# Shaping a minibinder for a bacterial DNA repair methyltransferase

How can a small helical protein grip a surface where greasy leucine and methionine side chains lie beside serine, asparagine and polar backbone groups? It must cover the nonpolar patches while giving hydrogen-bond partners to any polar atoms it buries. That is the problem posed by this site on a bacterial methylated-DNA--protein-cysteine methyltransferase. All structures and binding changes here are computed predictions, not experimental observations.

Target sequence: MTYAYKLIDSPVGQLKLVAKGECLAAILWEHDKPNRVRLGEMSEANELAVLVETERQLREYFAGTRQAFDLPLDFHGTEFQKQVWRALLTIPFGQTRSYSEIAQQIGKLNAVRAVGAANGRNPISIVAPCHRVIGASGELTGFAGGLANKMLLLSLEAGQTSLEAAADDAQRPAPEGKAVRRAKDEAPLKPAHHPPGRGTQGSLFGS

Starting binder: MSEKERIQIAVDEKERRTLALLEKIFVRFNKKFTPEDRKEHIRLARVYNRGGFTLEGINELYGEVEALYNEVKAAQ

Backbone model:
């Protein structure tokens, strides 16, 4: 019983899709922390049906044409972690919940810090929408994929805006007149600077 | 400390400030974004995600994020 994986490019960086049998077991970030999600040995299987279907649904989601996923999931974790991750699945597209609201939903009001920790160890990013859990005052707090990616996912869902939407010059009515120098950004940049430990402001779900 | 290390510390600090400003814009103005402001915020966050900045590159990105902040703030 070996895990199978497929690497895909996406607007939020390269994603590793991981299957166990016919179920999706993980979606991992390009610069995911070591040991945040502990799975066994993996081999690449780009044609495995559940991975191909996951990629298709993710493309539709990033294009703004899919709001819900229909994929068989296999969560690996403690019973408490699974309670939290299953609660994530109940948060509708375009909505958010606080950590205390999730704790209340699973009947564990005194476990808000543990809910945050379980949220941060979510193995199936995006499909189990840990990005939809934020602080009570709107603070993003932390995210395994990095806060920039959390903002991108929330922005897609808030505006139903394609993350694949064409960049154009309509966004530059800037009166300052300074032309942006392009010495660094004329070549594609590798998304390399989202280690989870860089941007944590609170510790509630940072791991 | 070598000059290379000093430069990397400066890049790391400016990256932290740039991300903090991107987040500040989002938290304060996300529900008030015009479609154009949302597209620009998304674009800047994607550039940030690419990483691998020189000091000049991250300073340039910070300036673009700051310009967005000023524009969105002034529109309020």
């Amino acid at each position: 019983m070996t895990y199978a994986y497929k690497l895909i490019d996406s607007p939020v960086g390269q994603l590793k899709l991981v299957a166990k049998g016919e179920c999706l077991a993980a979606i991992l970030w390009e610069h995911d922390k070591p040991n945040r999600v502990r799975l066994g040995e993996m081999s690449e299987a780009n044609e495995l049906a559940v991975l191909v279907e996951t990629e298709r649904q993710l493309r539709e989601y990033f294009a703004g044409t899919r709001q819900a996923f229909d994929l068989p999931l296999d969560f690996h974790g403690t019973e408490f972690q699974k309670q939290v991750w299953r609660a994530l699945l109940t948060i509708p597209f375009g909505q958010t919940r606080s950590y205390s609201e999730i704790a209340q939903q699973i009947g564990k009001l005194n476990a808000v810090r543990a809910v945050g920790a379980a949220n941060g160890r979510n193995p199936i990013s995006i499909v189990a929408p840990c990005h939809r859990v934020i602080g009570a005052s709107g603070e993003l707090t932390g995210f395994a994929g990095g806060l920039a990616n959390k903002m991108l996912l929330l922005s897609l869902e808030a505006g139903q805006t394609s993350l694949e939407a064409a960049a154009d010059d309509a966004q530059r009515p800037a009166p300052e007149g300074k032309a942006v120098r392009r010495a660094k950004d004329e070549a594609p940049l590798k998304p390399a600077h989202h280690p989870p430990g860089r941007g944590t402001q609170g510790s509630l779900f940072g791991s | 400390m070598s000059e290379k290390e000093r430069i990397q510390i400066a890049v790391d600090e400016k990256e932290r400030r740039t991300l903090a400003l991107l987040e500040k814009i989002f938290v304060r103005f996300n529900k008030k974004f015009t479609p154009e402001d949302r597209k620009e915020h998304i674009r800047l966050a994607r550039v940030y995600n690419r990483g691998g900045f020189t000091l000049e590159g991250i300073n340039e990105l910070y300036g673009e994020v700051e310009a967005l902040y000023n524009e969105v703030k002034a529109a309020q």

From binder helix 1, Leu19, Leu22, Glu23 and Phe26 cover a patch around target Leu140, Ala148 and Met151. From helix 2, Ile42, Ala45 and Arg46 gather around target Leu152, while binder Asn49 hydrogen-bonds to target Asn149. Each round makes substitutions in the incumbent, the best binder so far.

## Round 1

Q: What do Phe26Tyr, Glu40Leu and Arg46Phe do?

A: The variant scores far below the incumbent and has no reliable predicted placement. Binder Phe26 had rested against target Leu140, Met151, Leu154 and Ser155, and binder Arg46 had hydrogen-bonded to the target's Leu163 backbone. Phenylalanine cannot make that bond, and tyrosine's hydroxyl needs extra room, so either change could be costly. Binder Glu40 had no lasting contact.

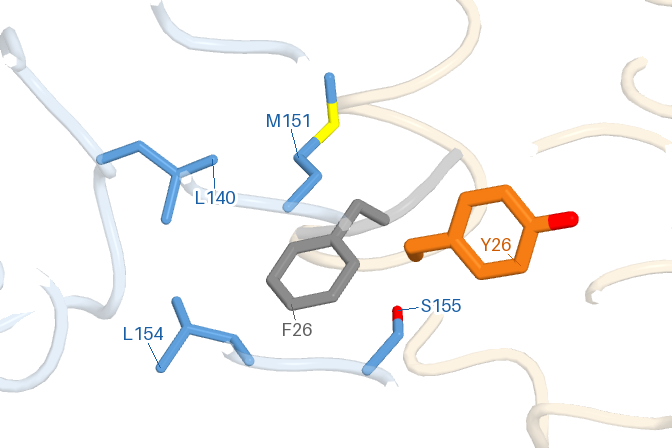
Phe26Tyr beside target Leu140, Met151, Leu154 and Ser155, with the old side chain gray, the new one orange and target residues blue. Only one of the repeated predictions is pictured each time, with dashes for its possible hydrogen bonds; the description keeps to bonds found in a majority of the models.

## Round 2

Q: How do Glu23Arg, Arg38Gln and Arg46Lys fare?

A: They come out far behind in the prediction, leaving the pose uncertain. Binder position 23 reverses its charge beside target Leu140. In helix 2, Arg38 had reached target Ala158 and Gly159, and both arginines give way to shorter side chains. Lysine keeps the charge but may not reproduce arginine's hydrogen-bond geometry.

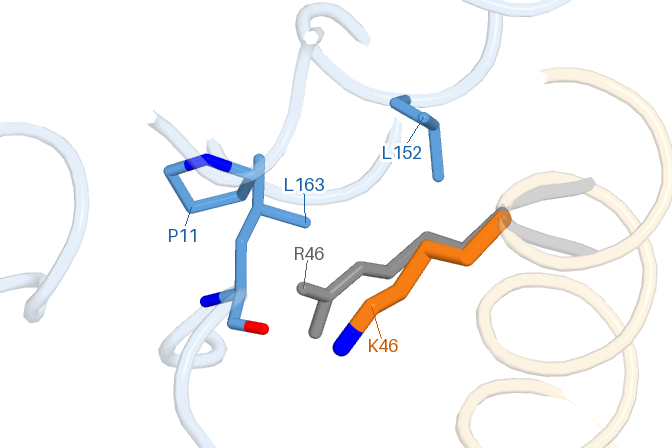
Arg46Lys on the earlier pose, with target Pro11, Leu152 and Leu163.

## Round 3

Q: What about Val47Phe in helix 2, with Glu60Ser and Glu64Val in helix 3?

A: A much weaker binder is expected, and no trustworthy pose emerges. None of the original residues touched the target consistently, so contacts do not explain the loss.

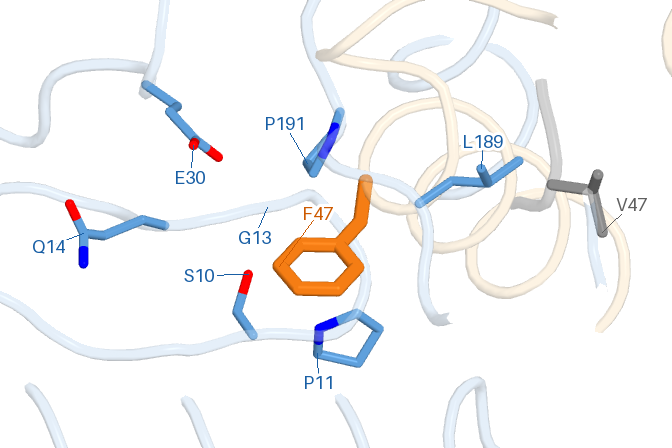
Val47Phe on the earlier pose, near target residues including Pro11, Gln14 and Leu189.

## Round 4

Q: What follows from Leu22Ile, Phe26Arg and Glu64Arg?

A: This design scores far below the incumbent and cannot be placed with confidence. Binder Leu22 and Phe26 had both leaned on target Met151. Putting a charged arginine into that largely nonpolar patch is a plausible cost, though the other substitutions may contribute.

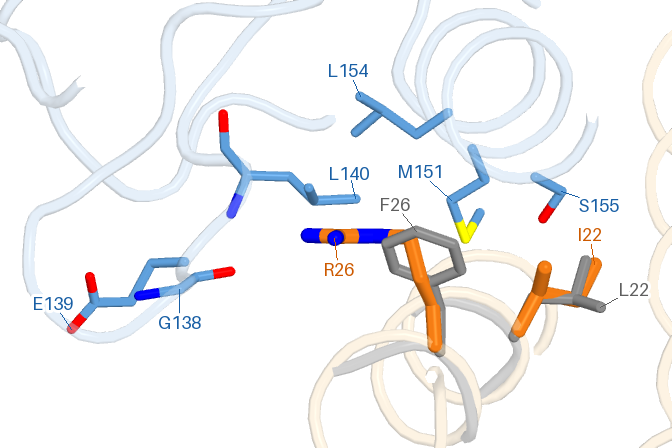
Phe26Arg and Leu22Ile on the earlier pose, near target Leu140, Met151 and Leu154.

## Round 5

Q: How does the binder respond to Val27Thr in helix 1 and Gly52Gln in a loop?

A: It comes out behind in the prediction, with a shifted pose. Threonine grazes target Gly138 and Leu140 just as valine did, while glutamine loses glycine's faint contact with target His193. The loop may also miss glycine's backbone freedom.

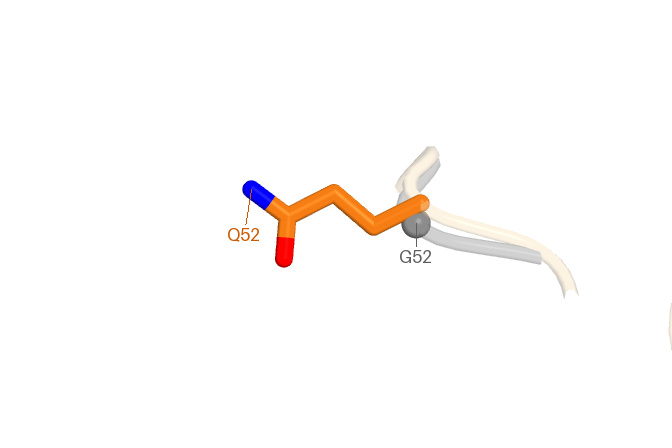
Gly52Gln, with no target residue near enough to draw.

## Round 6

Q: What happens with Val47Met in helix 2 and Gly57Glu in helix 3?

A: The pair scores above the incumbent and is carried forward. Neither position holds a steady target contact before or after. The pose shifts, however, and binder Arg43 no longer sits near the similarly charged target Arg172. Reduced repulsion may help, as may glutamate's greater tendency than glycine to form a helix.

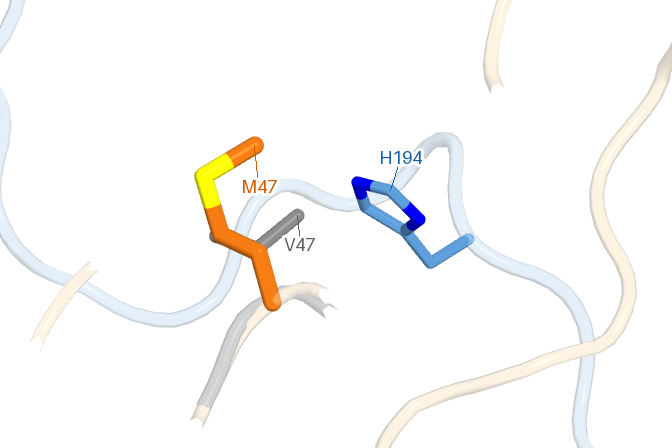
Val47Met with target His194, the old binder overlaid on the new pose.

## Round 7

Q: What do Phe26His, Ala45Val and Glu64Met do?

A: They come out ahead in the prediction, and all three are kept. Binder His26 retains target Leu140, Met151 and Leu154 but gives up Ser155. Where alanine met only target Leu152, the larger Val45 also reaches target Ala148 and Met151, perhaps filling spare room. Binder Met64 gains a contact with target Pro173.

As the pose adjusts, binder Arg38 and Arg46 hydrogen-bond to the backbones of target Ser155 and Leu163, respectively, and binder Arg43 meets target Asp169. No single substitution can take the credit.

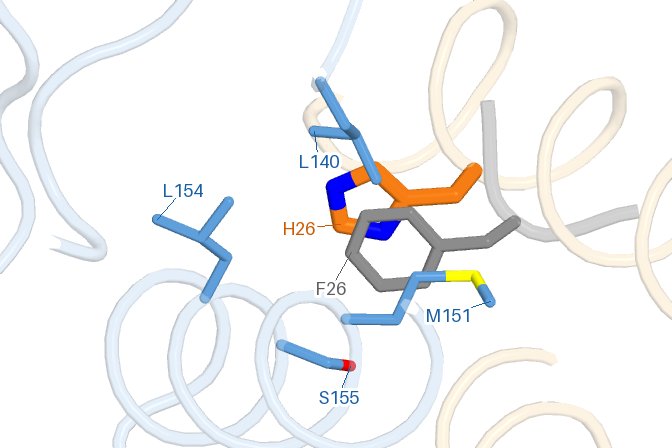
Phe26His among target Leu140, Met151, Leu154 and Ser155.

## Round 8

Q: How do Glu23Ala, His41Phe and Glu56Lys fare?

A: The variant is expected to be a stronger binder and becomes the incumbent. Binder Ala23 drops glutamate's contact with target Leu140 and just brushes target Met151. In helix 2, Phe41 keeps histidine's contact with target Met151 and adds Ser155. Both changes reduce polarity around a greasy patch, which may explain the gain. Binder Lys56, in helix 3, finds no steady partner.

The pose shifts, bringing binder Leu19 against target Ala148, while binder Val45, Met47 and Arg50 lose their respective contacts with target Met151, Pro173 and Ala170.

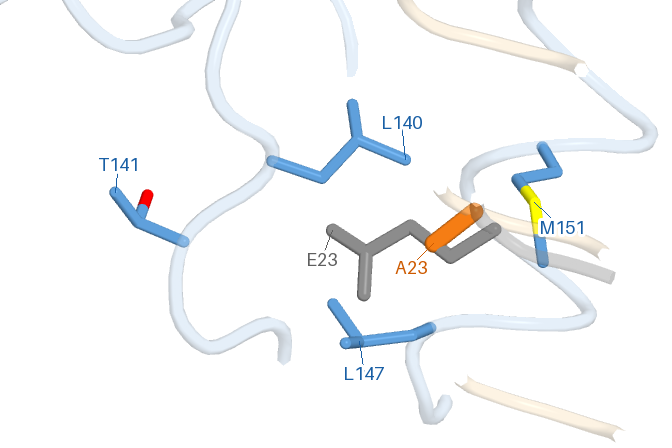
Glu23Ala beside target Leu140, Thr141, Leu147 and Met151.

## Round 9

Q: What about Ala23Met and Asn49Tyr?

A: The result scores far below the incumbent and adopts a different pose. Binder Asn49's hydrogen bond to target Asn149 is gone, and tyrosine lies against target Pro11, Arg59, Phe62 and Ala63 instead. Binder Met23 moves to target Ser10 and Gly13. The paired asparagines may have helped align the two proteins.

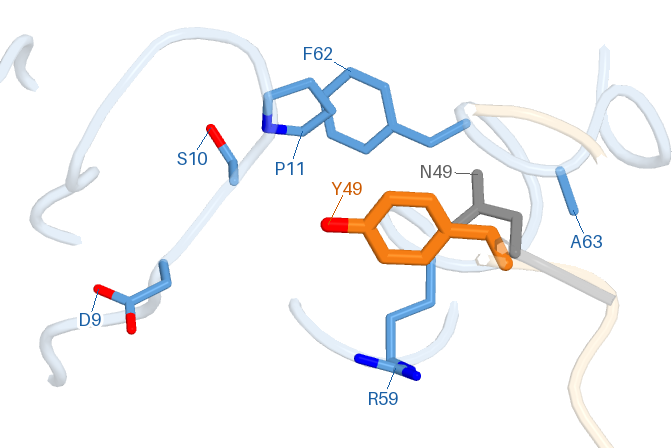
Asn49Tyr in the new pose, near target Pro11, Arg59, Phe62 and Ala63.

## Round 10

Q: What follows from Leu22Phe, Arg38His and Arg46Lys?

A: The prediction puts them far behind, in another pose. Binder Phe22 still meets target Met151, and binder His38 preserves the hydrogen bonds to target Ser155. Binder Lys46, however, keeps only target Pro11, losing Leu152, Ala167 and the bond to the Leu163 backbone. That makes lysine the likeliest cause, consistent with round 2.

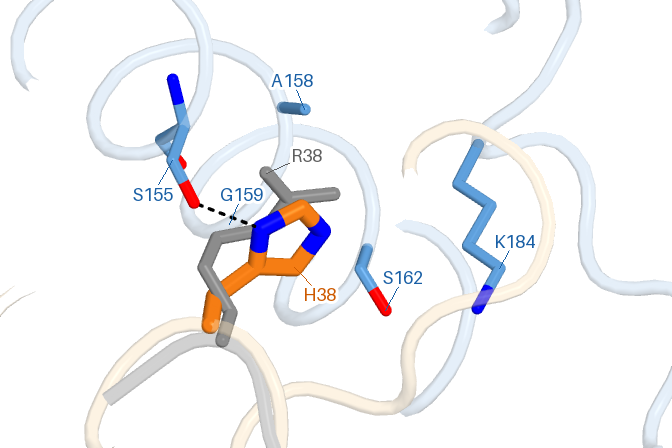
Arg38His in the new pose, near target Ser155, Ala158 and Gly159.

## Round 11

Q: How does the binder respond to Leu19Asn, Ala23Glu and Met47Asp?

A: It is expected to bind far more weakly, with no dependable pose. Binder Leu19 had covered target Ala148, a nonpolar surface that offers asparagine little in return for shedding water. The added acids may compound this, although the starting design accommodated Glu23.

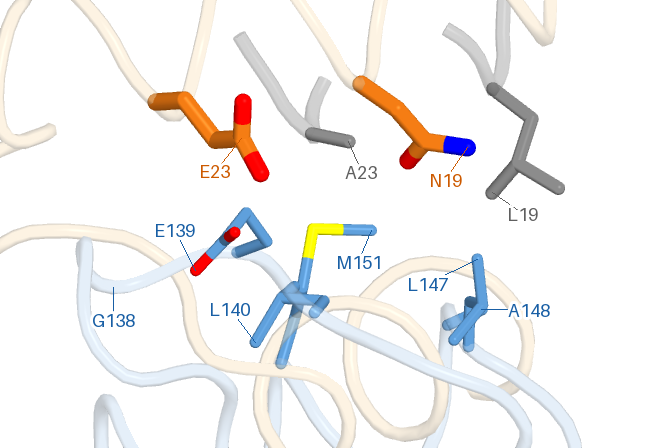
Leu19Asn and Ala23Glu on the earlier pose, near target Leu140, Leu147, Ala148 and Met151.

## Round 12

Q: What happens with Ala23Tyr and Ile42Asn?

A: The pair scores far below the incumbent, and the binder sits differently. Binder Tyr23 gains packing against target Leu140, Leu147 and Met151, plus a bond to the Leu140 backbone. But binder Ile42 had spanned target Leu152, Ser155, Thr161, Leu163 and Ala166, whereas asparagine only touches Leu152 and bonds to Ser155. The new hydrogen bonds apparently cannot replace that broad nonpolar contact.

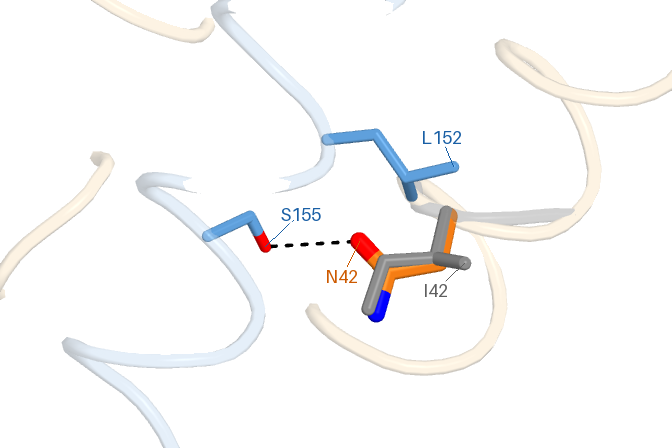
Ile42Asn in the new pose, with target Leu152 and Ser155.

## Round 13

Q: What do Glu36Asp, Arg38Leu and Glu40Lys, all in helix 2, do?

A: They come out behind in the prediction. Binder Leu38 lies against target Ser155 and Gly159, but its side chain cannot form arginine's hydrogen bonds, a likely cost. Binder positions 36 and 40 remain without steady partners. The shifted pose adds contacts with target Leu189 and Lys190, but separates binder Leu19 from target Ala148 and breaks binder Arg46's bond to the target backbone.

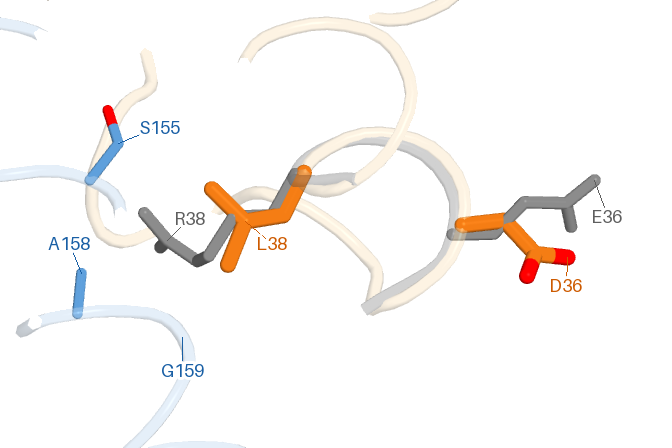
Arg38Leu and Glu36Asp in the new pose, with target Ser155, Ala158 and Gly159.

## Round 14

Q: How do Leu19Val, Asp37Ile and Asn49Phe fare?

A: A far weaker binder is expected, in a changed pose. Binder Phe49 cannot bond to target Asn149 and settles on the same patch as tyrosine in round 9, again suggesting that the small amide helps set the alignment. Binder Val19 leaves target Ala148 for Asp9 and Ser10, while binder position 37 still has no lasting contact.

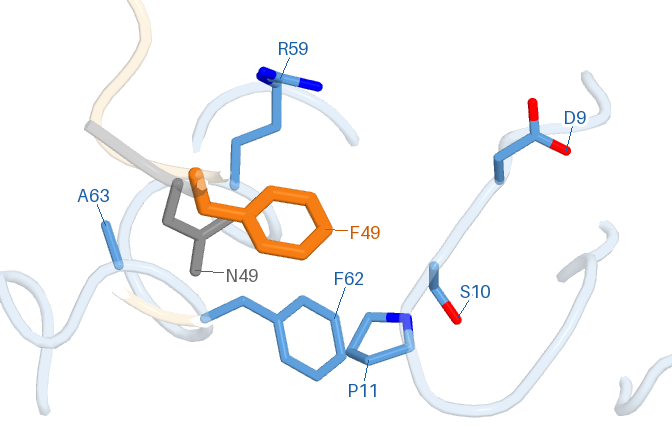
Asn49Phe in the new pose, near target Pro11, Arg59, Phe62 and Ala63.

## Round 15

Q: What about Arg38Tyr, Val45Leu and Gly52His?

A: These score far below the incumbent, and the placement is unreliable. The binder loses the arginine that bonded to target Ser155, along with a flexible loop glycine. Leucine may also be too large where valine fitted against target Ala148 and Leu152.

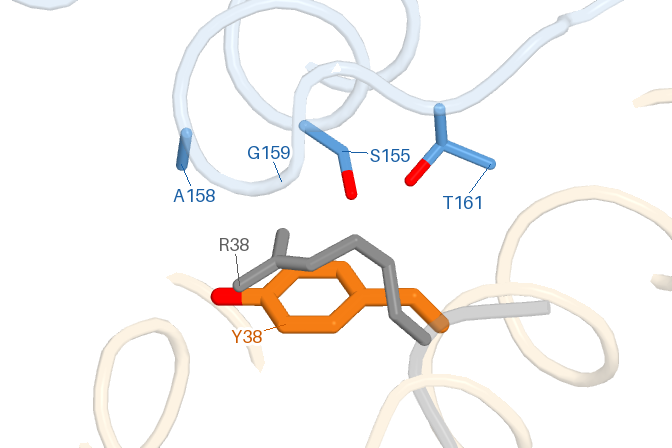
Arg38Tyr on the earlier pose, with target Ser155, Ala158, Gly159 and Thr161.

## Round 16

Q: What follows from His26Phe, Glu40Tyr and Ile42Lys?

A: The variant comes out far behind in the prediction, without a convincing pose. Earlier binders accommodated Phe26, and binder Glu40 had no steady partner. Suspicion therefore falls on Lys42, which brings a charge to where isoleucine nestled against target Leu152 and Leu163.

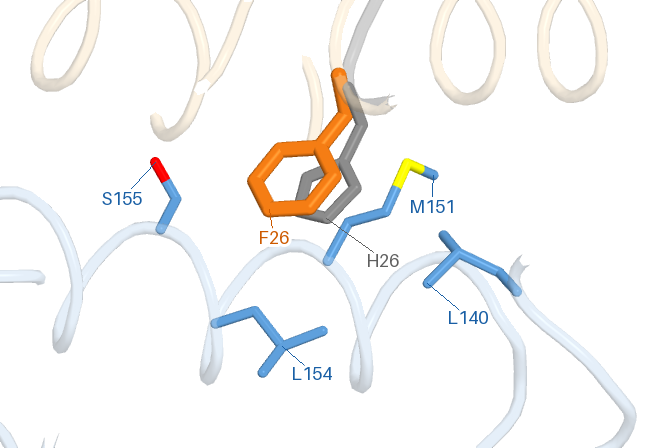
His26Phe on the earlier pose, with target Leu140, Met151, Leu154 and Ser155.

## What this target wants

The best design comes from round 8 and scores far above the start, with a confidently predicted interface. It carries Glu23Ala, Phe26His, His41Phe, Ala45Val, Val47Met, Glu56Lys, Gly57Glu and Glu64Met.

Final binder: MSEKERIQIAVDEKERRTLALLAKIHVRFNKKFTPEDRKEFIRLVRMYNRGGFTLKEINELYGMVEALYNEVKAAQ

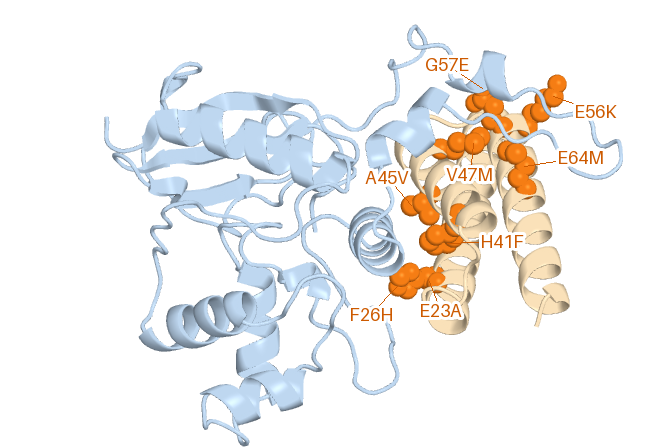
The final complex, with the target pale blue, the binder pale orange and side chains that differ from the start as orange spheres.

The predictions favor a largely nonpolar center. Binder Leu19, Leu22, Phe41, Ile42 and Val45 cover the target helix around Ala148, Met151 and Leu152, while the ring of binder His26 reaches target Leu140 and Leu154. Around this center they favor specific hydrogen bonds: binder Arg38 to target Ser155, binder Arg46 to the target's Leu163 backbone, and binder Asn49 to target Asn149.

They disfavor binders with polar or charged replacements at 19 or 42, arginine at 26, aromatic rings at 49, or the loss of Arg38, Arg46 or Gly52. Because substitutions always came in groups, each of these preferences remains an inference.